# A minibinder against L-threonylcarbamoyladenylate synthase

The target is L-threonylcarbamoyladenylate synthase, or possibly one domain of it, from an unclassified member of Candidatus Saccharibacteria. Enzymes of this family make the precursor of a conserved tRNA modification.

Target sequence: MIIFPDTDHPKLHDILRDGAIGVIKTDTLYGLVGRAEDEKAVEKIYSVKHRDTTKPLIVLVADEAQLFDPLPAVLSSTIDNYWPGPNSIIFESPSAPKWLRRSGSTVAYRMPANENLKRLLLEVGPLVAPSANREGEPPLEIGLQAEAYFGDEIDFIVDGGLVLDGQPSHLYHVTSGGDMEKVR

The starting binder has 64 residues: MKSRVEELYEETLALALSLPEPRYAKLVRFIWNWGLDGMTQAQAIEQLEDARAEMRRKVAEANR

Folding the sequences together gives this model.
Amino acid sequence: MIIFPDTDHPKLHDILRDGAIGVIKTDTLYGLVGRAEDEKAVEKIYSVKHRDTTKPLIVLVADEAQLFDPLPAVLSSTIDNYWPGPNSIIFESPSAPKWLRRSGSTVAYRMPANENLKRLLLEVGPLVAPSANREGEPPLEIGLQAEAYFGDEIDFIVDGGLVLDGQPSHLYHVTSGGDMEKVR
Amino acid sequence: MKSRVEELYEETLALALSLPEPRYAKLVRFIWNWGLDGMTQAQAIEQLEDARAEMRRKVAEANR
């Protein structure tokens, strides 16, 4: 297990491109991340989290070019109210890899405002980013706790310090009429 | 063995599926698929209980 002080380290970028999974501080909570385009990394995250394999993961993107399907055109005039920011948006993404769509045709995307995270995404591509915990357990508040919690199941930790009273992203779905419906 | 969270989800989904509008079941499935990530078990139960209460209201309205 490797511990990094930040997400800018070139070795972190290299191991992520090579299929590593690990814990980072996101714009909301600590997340267990791996490259969204890497099927083996994504499947390992499901195994580590003990997550129901039919439940898709949230995908972080740096920009619209990293979306697997175009942003719905109806959102083009309003998307800046949500992205960049702590808002995940569900829309039809049939071109996304099957290991991201799972049993459906939708993906939830988030474009974080954090500049360090944006630079990481530009270097390694989109990342899956579920909360850093086994399913049904509380999310980690201190990144270094991931070492004892996950052990050798993860490859790296980026220590972002304490996340006190962290909240999951807001979650929206785009209706057939083009409206944003709040899921949570 | 089904957890309390799973039982609440299945009950809520069954209520939503009994309604003619497909949007209710879709919303309940979105809650299940992504909406509980990052929540404690108590928070997840509360969110599903709120959803169940809403679906019960919709079913009661449909039966008038």
């Amino acid at each position: 297990m490797i511990i990094f002080p930040d997400t800018d380290h070139p070795k972190l970028h290299d191991i992520l491109r090579d299929g590593a999974i690990g814990v980072i501080k996101t714009d909301t909570l600590y997340g267990l991340v791996g490259r969204a385009e890497d099927e083996k990394a994504v499947e390992k995250i499901y195994s580590v989290k003990h997550r129901d394999t039919t439940k898709p993961l949230i995908v972080l993107v740096a920009d619209e070019a990293q979306l697997f399907d175009p942003l719905p055109a109806v959102l083009s005039s309003t998307i800046d109210n949500y992205w960049p920011g702590p808002n995940s948006i569900i829309f039809e993404s049939p071109s996304a890899p099957k290991w991201l769509r799972r049993s459906g045709s939708t993906v939830a995307y988030r474009m974080p405002a954090n500049e360090n995270l944006k630079r990481l995404l530009l270097e390694v591509g989109p990342l899956v980013a579920p909360s850093a915990n086994r399913e049904g357990e509380p999310p980690l508040e201190i990144g270094l706790q991931a070492e004892a919690y996950f052990g050798d199941e993860i490859d790296f930790i980026v220590d972002g310090g304490l996340v006190l009273d962290g909240q999951p992203s807001h979650l929206y779905h785009v209706t057939s009429g083009g409206d944003m419906e709040k899921v949570r | 063995m089904k957890s309390r969270v799973e039982e609440l989800y299945e009950e809520t989904l069954a209520l939503a599926l009994s309604l003619p509008e497909p949007r209710y079941a879709k919303l309940v499935r979105f809650i299940w698929n992504w909406g509980l990530d990052g929540m404690t078990q108590a928070q997840a139960i509360e969110q599903l209980e709120d959803a169940r209460a809403e679906m019960r209201r919709k079913v009661a309205e449909a039966n008038r």

The site combines a strand surface (target I90, T106 to A108, H173 and E181 to R184), a largely basic stretch (target K49 to P56) and a loop (target P130 to P139). The binder meets it mainly through helix 2 and the loop leading into helix 3.

All structures and effects described here are computational predictions for the interface, and none is a measurement. Each step applies substitutions to the best design so far, called the reference. Residues belong to the binder unless identified as the target's.

## Helix 2 and the start of helix 3

Step 1 introduces R23N/W32E. In the starting design, R23 forms a salt bridge with target E181, and W32 rests against target K55. The pair is predicted to be severely damaging, and the variant cannot be placed reliably on the target. Losing an ion pair and a broad aromatic surface together may be responsible, although glutamate could in principle pair with the lysine.

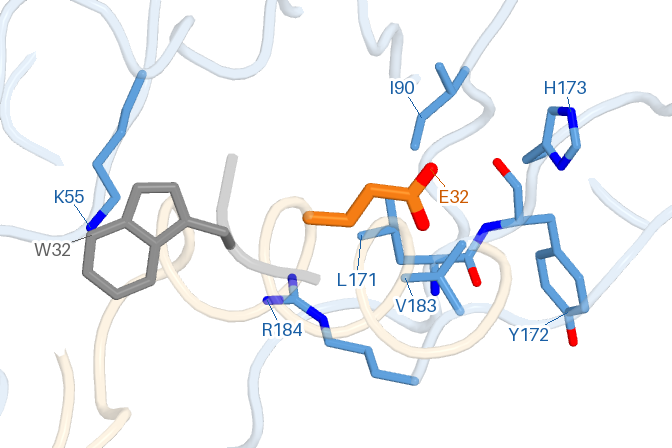
W32E, overlaid on the earlier pose near target K55, with the old side chain gray, the new one orange and target residues blue. These views use one predicted model apiece and draw its polar contacts as dashes; the text goes by what most predictions agree on, which may be fewer bonds.

Step 2, W32P/Q41N, replaces the same tryptophan and a glutamine that grazes target G136. The variant is predicted to bind far more weakly, with no dependable binding geometry. Proline lacks a backbone NH and probably distorts helix 2, besides removing the ring that lies against target K55.

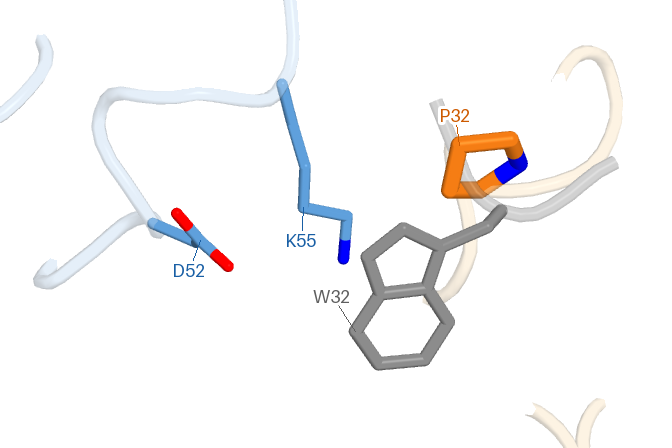
W32P, overlaid on the earlier pose beside target D52 and K55.

In step 3, L27K/Q41W changes a leucine lying against target V183 and, again, the glutamine near target G136. This is expected to enhance affinity, and the variant becomes the reference. W41 covers target E135 and G136 and forms a backbone-to-backbone hydrogen bond with the latter. K27 only brushes target E181 to V183, and D37 loses its backbone hydrogen bond to target R184. The large ring against the target loop is the likelier source of the gain, though neither substitution is tested alone.

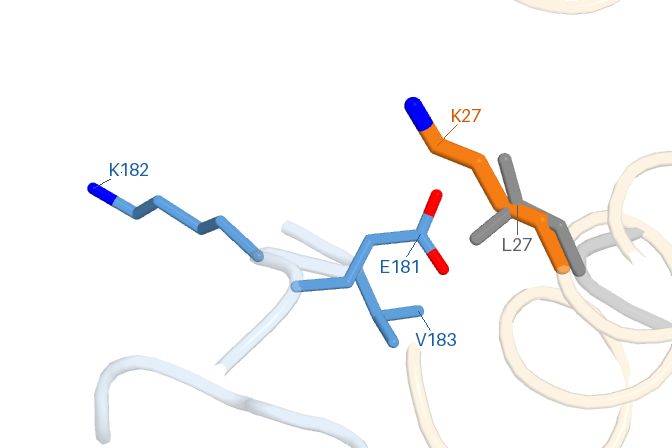
L27K beside target E181, K182 and V183.

Step 4 tests F30I/M39L. F30 sits against target I90, H173 and V183, while M39 lightly touches target G136 and E137. The change is expected to hurt. Both new side chains keep the same neighbors, and K26 gains contact with target H173, so the contacts alone do not explain the decline. Isoleucine may fill this patch less well than a flat phenyl ring.

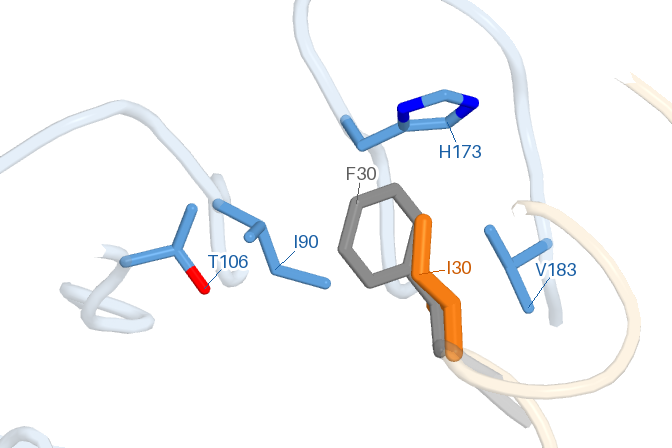
F30I among target I90, T106, H173 and V183.

## The end of helix 2 and the adjoining loop

Step 5 combines F30Y/D37Q/G38Q, altering the phenylalanine on the strand surface and two loop residues. D37 forms salt bridges with target K49 and R51, contacts target P130 and hydrogen-bonds to target S131, though it also lies near the like charge of target E135. The G38 backbone bonds to target S131 too. The combination is expected to reduce affinity sharply, and no trustworthy complex emerges. Neutralizing the aspartate and adding bulk at the glycine could each disrupt this polar network.

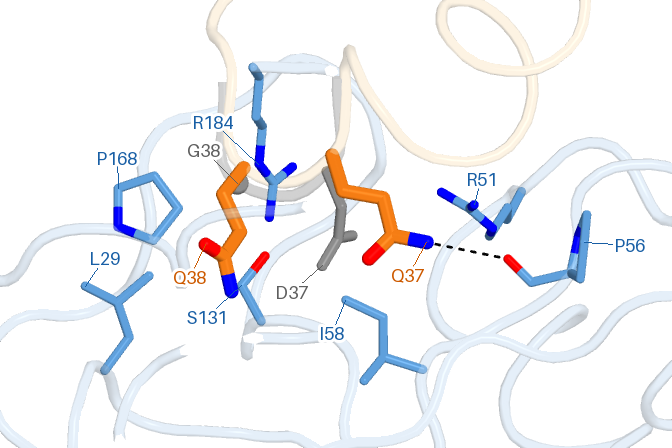
D37Q and G38Q near target R51, S131, P168 and R184.

Step 6, N33D/G38E, changes that glycine along with N33, which touches target P56 and makes a backbone hydrogen bond to target R51. The variant is predicted to bind much more weakly, and its position is uncertain. Extra negative charge might seem suited to the basic stretch, but the loop may have no room for a side chain at position 38.

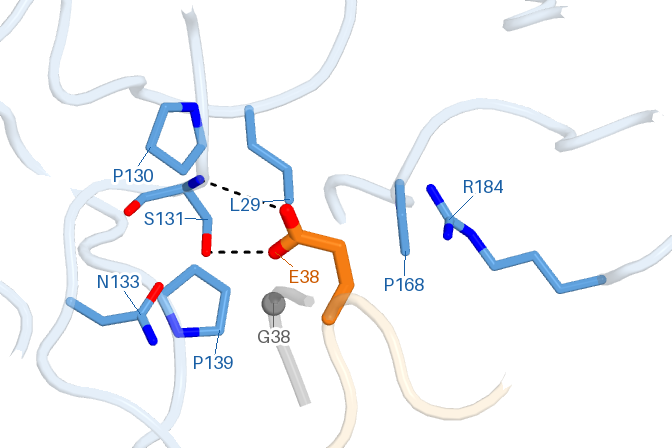
G38E near target L29, P130, S131 and P168.

Step 7 makes nonpolar substitutions at the same two positions, N33L/G38A. These are predicted to be very damaging. Both backbone hydrogen bonds survive, L33 adds contact with target K55, A38 reaches target P168 and K26 meets target H173, but D37 loses contact with target P130. Even a methyl group at position 38 may shift the loop, although leucine could share the blame.

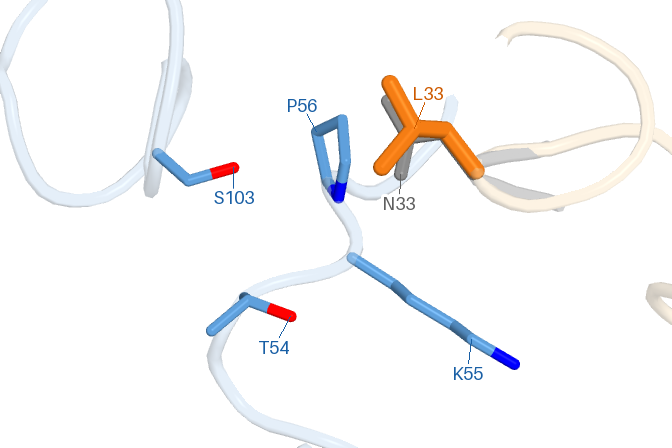
N33L beside target T54, K55, P56 and S103.

Step 8 is G35A/T40V. The G35 backbone hydrogen-bonds to target R184, and T40 lies against target P138. The pair is expected to hurt considerably, leaving the binding mode unresolved. Glycine may let helix 2 approach target R184 closely, and the threonine hydroxyl, which valine lacks, may help cap helix 3.

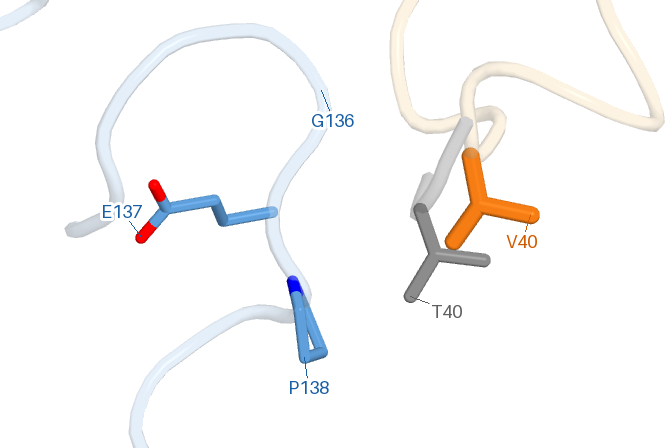
T40V beside target G136, E137 and P138.

Step 9, F30R/D37E/Q47N, replaces the phenylalanine against target I90, the aspartate between target K49 and R51, and a glutamine that skims target V183 and R184. A large loss of affinity is predicted. R30 gains a salt bridge to target E181 but leaves target I90. E37 keeps target K49 and gains a backbone bond to target R184, yet loses target R51, while N47 makes no lasting contact. G35 and G38 lose their backbone hydrogen bonds, and W34 parts from target T106. The longer acid may push the loop out of register.

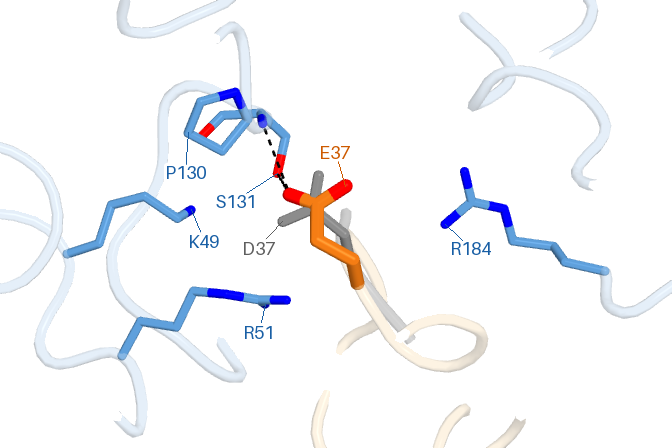
D37E among target K49, R51, P130, S131 and R184.

## The strand surface and its surroundings

In step 10, F30S/I31M/Q47M alters the phenylalanine on target I90, H173 and V183, together with two residues that only graze target V183 or R184. Predicted binding is far weaker, and the complex is not modelled with confidence. Serine is small and polar, and would probably leave the hydrophobic patch uncovered.

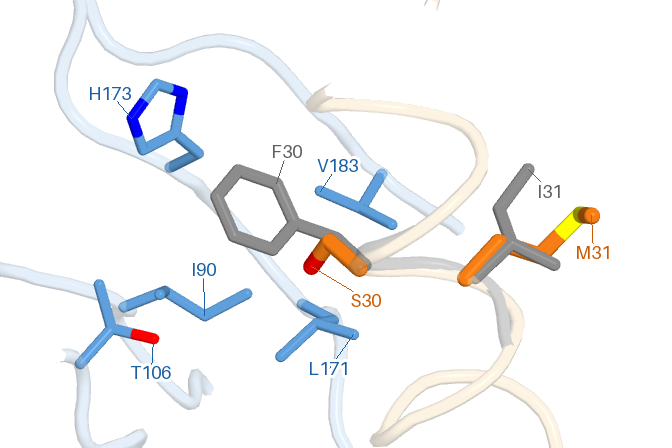
F30S and I31M, overlaid on the earlier pose near target I90, H173 and V183.

Step 11, F30H/W41Y, exchanges the rings on the strand surface and on target E135 and G136. It is predicted to be strongly damaging. H30 keeps the same partners and D37 regains its backbone bond to target R184, but Y41 retains only a faint contact with target G136, without the hydrogen bond. This fits a useful role for the larger indole, though the more polar ring at position 30 may also carry a cost.

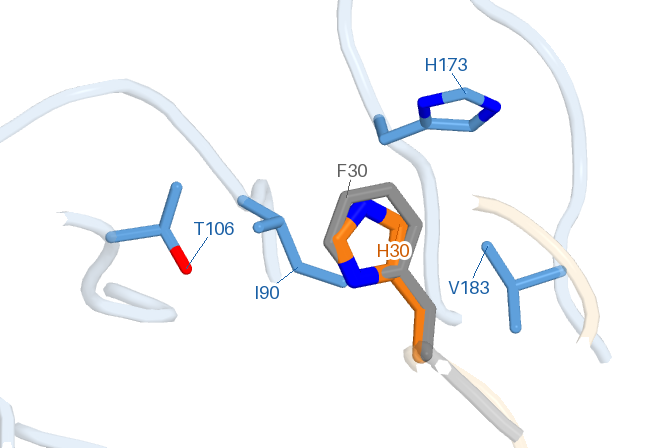
F30H among target I90, T106, H173 and V183.

Step 12 applies N33M/D37T/G38H to residues that hydrogen-bond with target R51 or S131. Affinity is expected to fall steeply, and no credible placement is found. As in step 5, the loop loses both its negative charge and its glycine, either of which could account for the result.

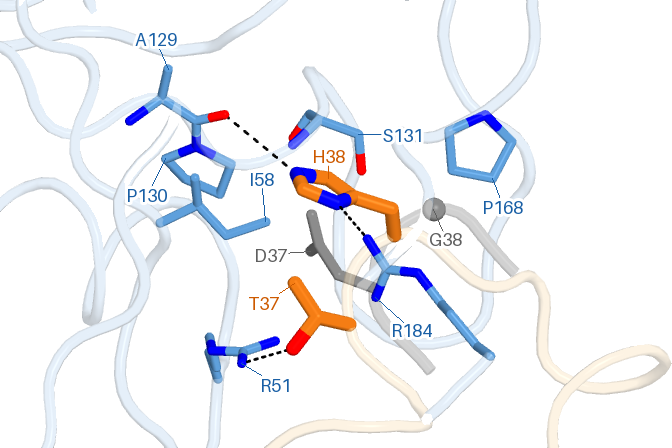
G38H and D37T near target R51, P130, S131 and P168.

Step 13 tests G35A/L36Q, at the glycine bonded to target R184 and a leucine that just reaches the same arginine. The variant is predicted to bind far more weakly and has no well-defined pose. G35A is shared with step 8, which casts suspicion on the added methyl group, although a polar residue at position 36 might also unsettle the binder's own fold.

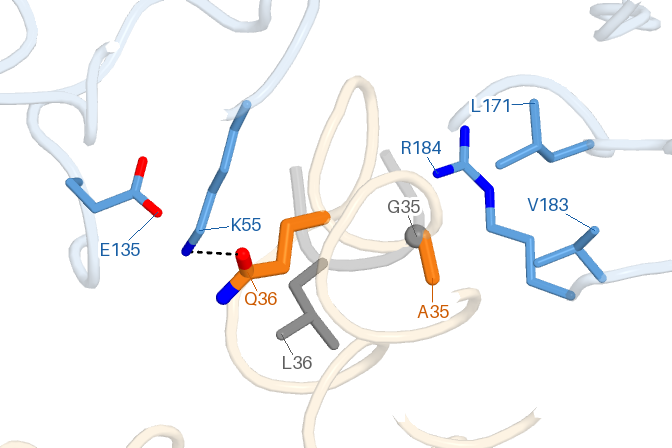
G35A and L36Q near target K55, E135, L171 and R184.

Step 14 introduces N33F/W34Y. N33 contacts target R51 and P56, while W34 lies among target P56, I90, T106 to A108 and L171, with a backbone bond to target R184. The pair is predicted to be advantageous and is carried forward. F33 gives up the asparagine's contacts and lies against target T54 and K55. Y34 loses target L171 and R184 but keeps most of the nonpolar contacts, adding hydrogen bonds to the target T106 side chain and the backbone of target T106 and V107. F30 also reaches target T106, and K26 meets target H173. Tyrosine plausibly suits a pocket with hydrophobic walls and a polar edge, although the credit cannot be divided between the two substitutions.

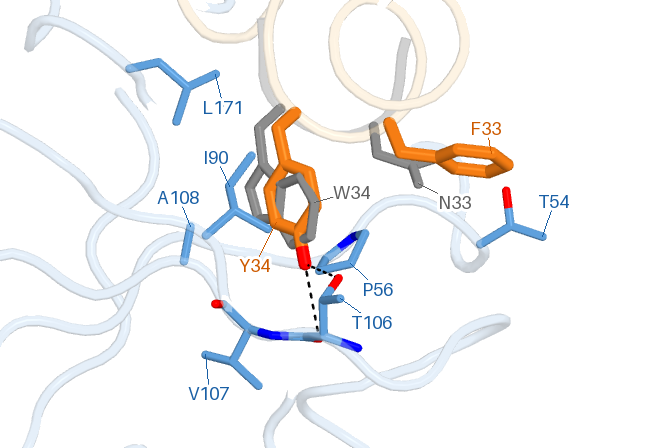
W34Y and N33F among target T54, P56, I90 and T106 to A108.

## The flanks and center of the interface

Step 15 combines K26R/I31M/Q47F. In the reference, K26 rests on target H173, I31 on target V183, and Q47 grazes target V183 and R184. The variant is predicted to bind more tightly and becomes the reference. R26 keeps target H173 and adds a salt bridge to target E181, while M31 stays on target V183. F47 and M39 now lie against target R184, and K27 hydrogen-bonds to the backbone of target K182. Arginine's reach and the affinity of aromatic rings for guanidinium groups are both plausible contributors. The presence of I31M here also suggests that it was not the main problem in step 10.

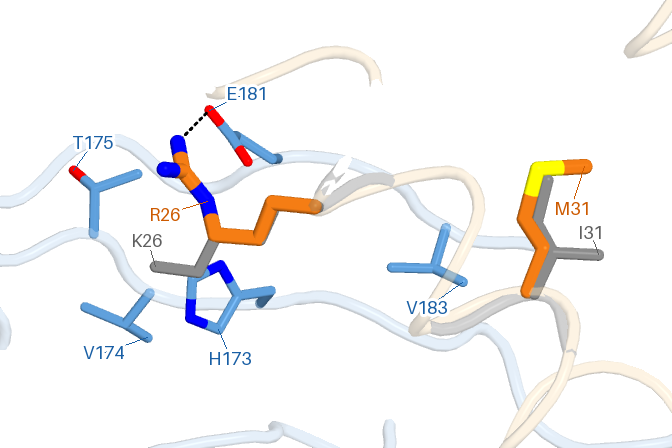
K26R and I31M near target H173, T175, E181 and V183.

Step 16, F33N/Y34R/T40I, replaces the ring on target T54 and K55, the tyrosine bonded to target T106 and V107, and the threonine on target P138. It is expected to hurt greatly, and the binder's placement becomes unreliable. Asparagine at position 33 was compatible with earlier references, so a charge in the largely nonpolar pocket, or the loss of the threonine, is a likelier cause.

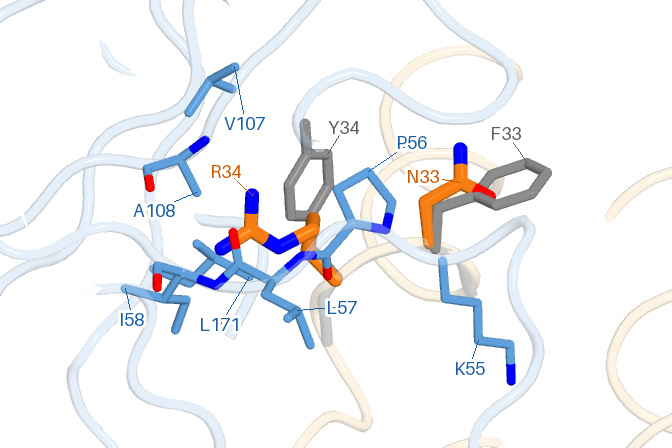
Y34R and F33N, overlaid on the earlier pose near target K55, P56, V107 and A108.

Step 17 tests F30Y/D37Y. F30 now touches target I90, T106, H173 and V183, and D37 engages target R51, P130, S131 and R184. The substitutions are expected to reduce affinity substantially. Y30 keeps its neighbors and adds a hydrogen bond to target H173. Y37 touches target I58 and keeps the backbone bond to target R184, but loses target R51, P130 and S131. The missing carboxylate is the more evident explanation.

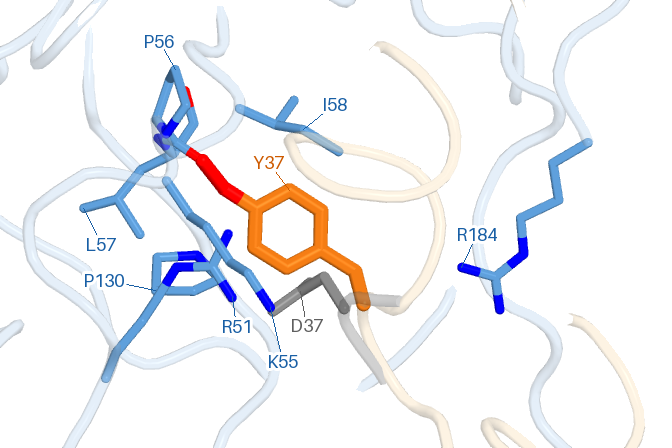
D37Y among target R51, P56, I58, P130 and R184.

## What the predictions favor

The best design is the reference from step 15, which carries K26R/L27K/I31M/N33F/W34Y/Q41W/Q47F. It has a confidently modelled interface and is predicted to bind far more tightly than the starting design.

Final sequence: MKSRVEELYEETLALALSLPEPRYARKVRFMWFYGLDGMTWAQAIEFLEDARAEMRRKVAEANR

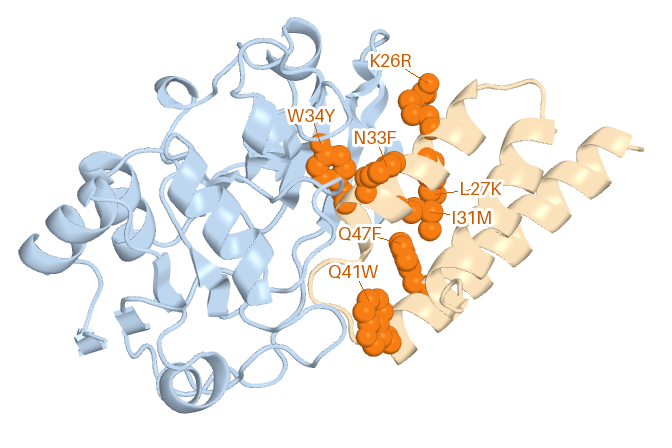
The final complex, with the target pale blue, the binder pale orange and side chains that differ from the start as orange spheres.

Because every step changes several residues, preferences at single positions remain inferences. On the strand surface, the predictions favor phenylalanine at position 30, against target I90, H173 and V183, and tyrosine at position 34, where a ring can also hydrogen-bond to target T106 and V107. Around these, they favor arginine at 26 for target E181, aromatic side chains at 32 and 33 along target T54 and K55, tryptophan at 41 on target E135 and G136, and phenylalanine at 47 against target R184.

Where helix 2 ends, the predictions favor a short acid at position 37, for target R51 and S131, flanked by glycines at 35 and 38 and followed by threonine at 40. Every variant that replaces one of these four residues, F30 or W32 is predicted to bind more weakly. The changes to avoid are added bulk at the glycines, a longer or uncharged residue at 37, proline within helix 2, and small polar or charged side chains in place of the central rings.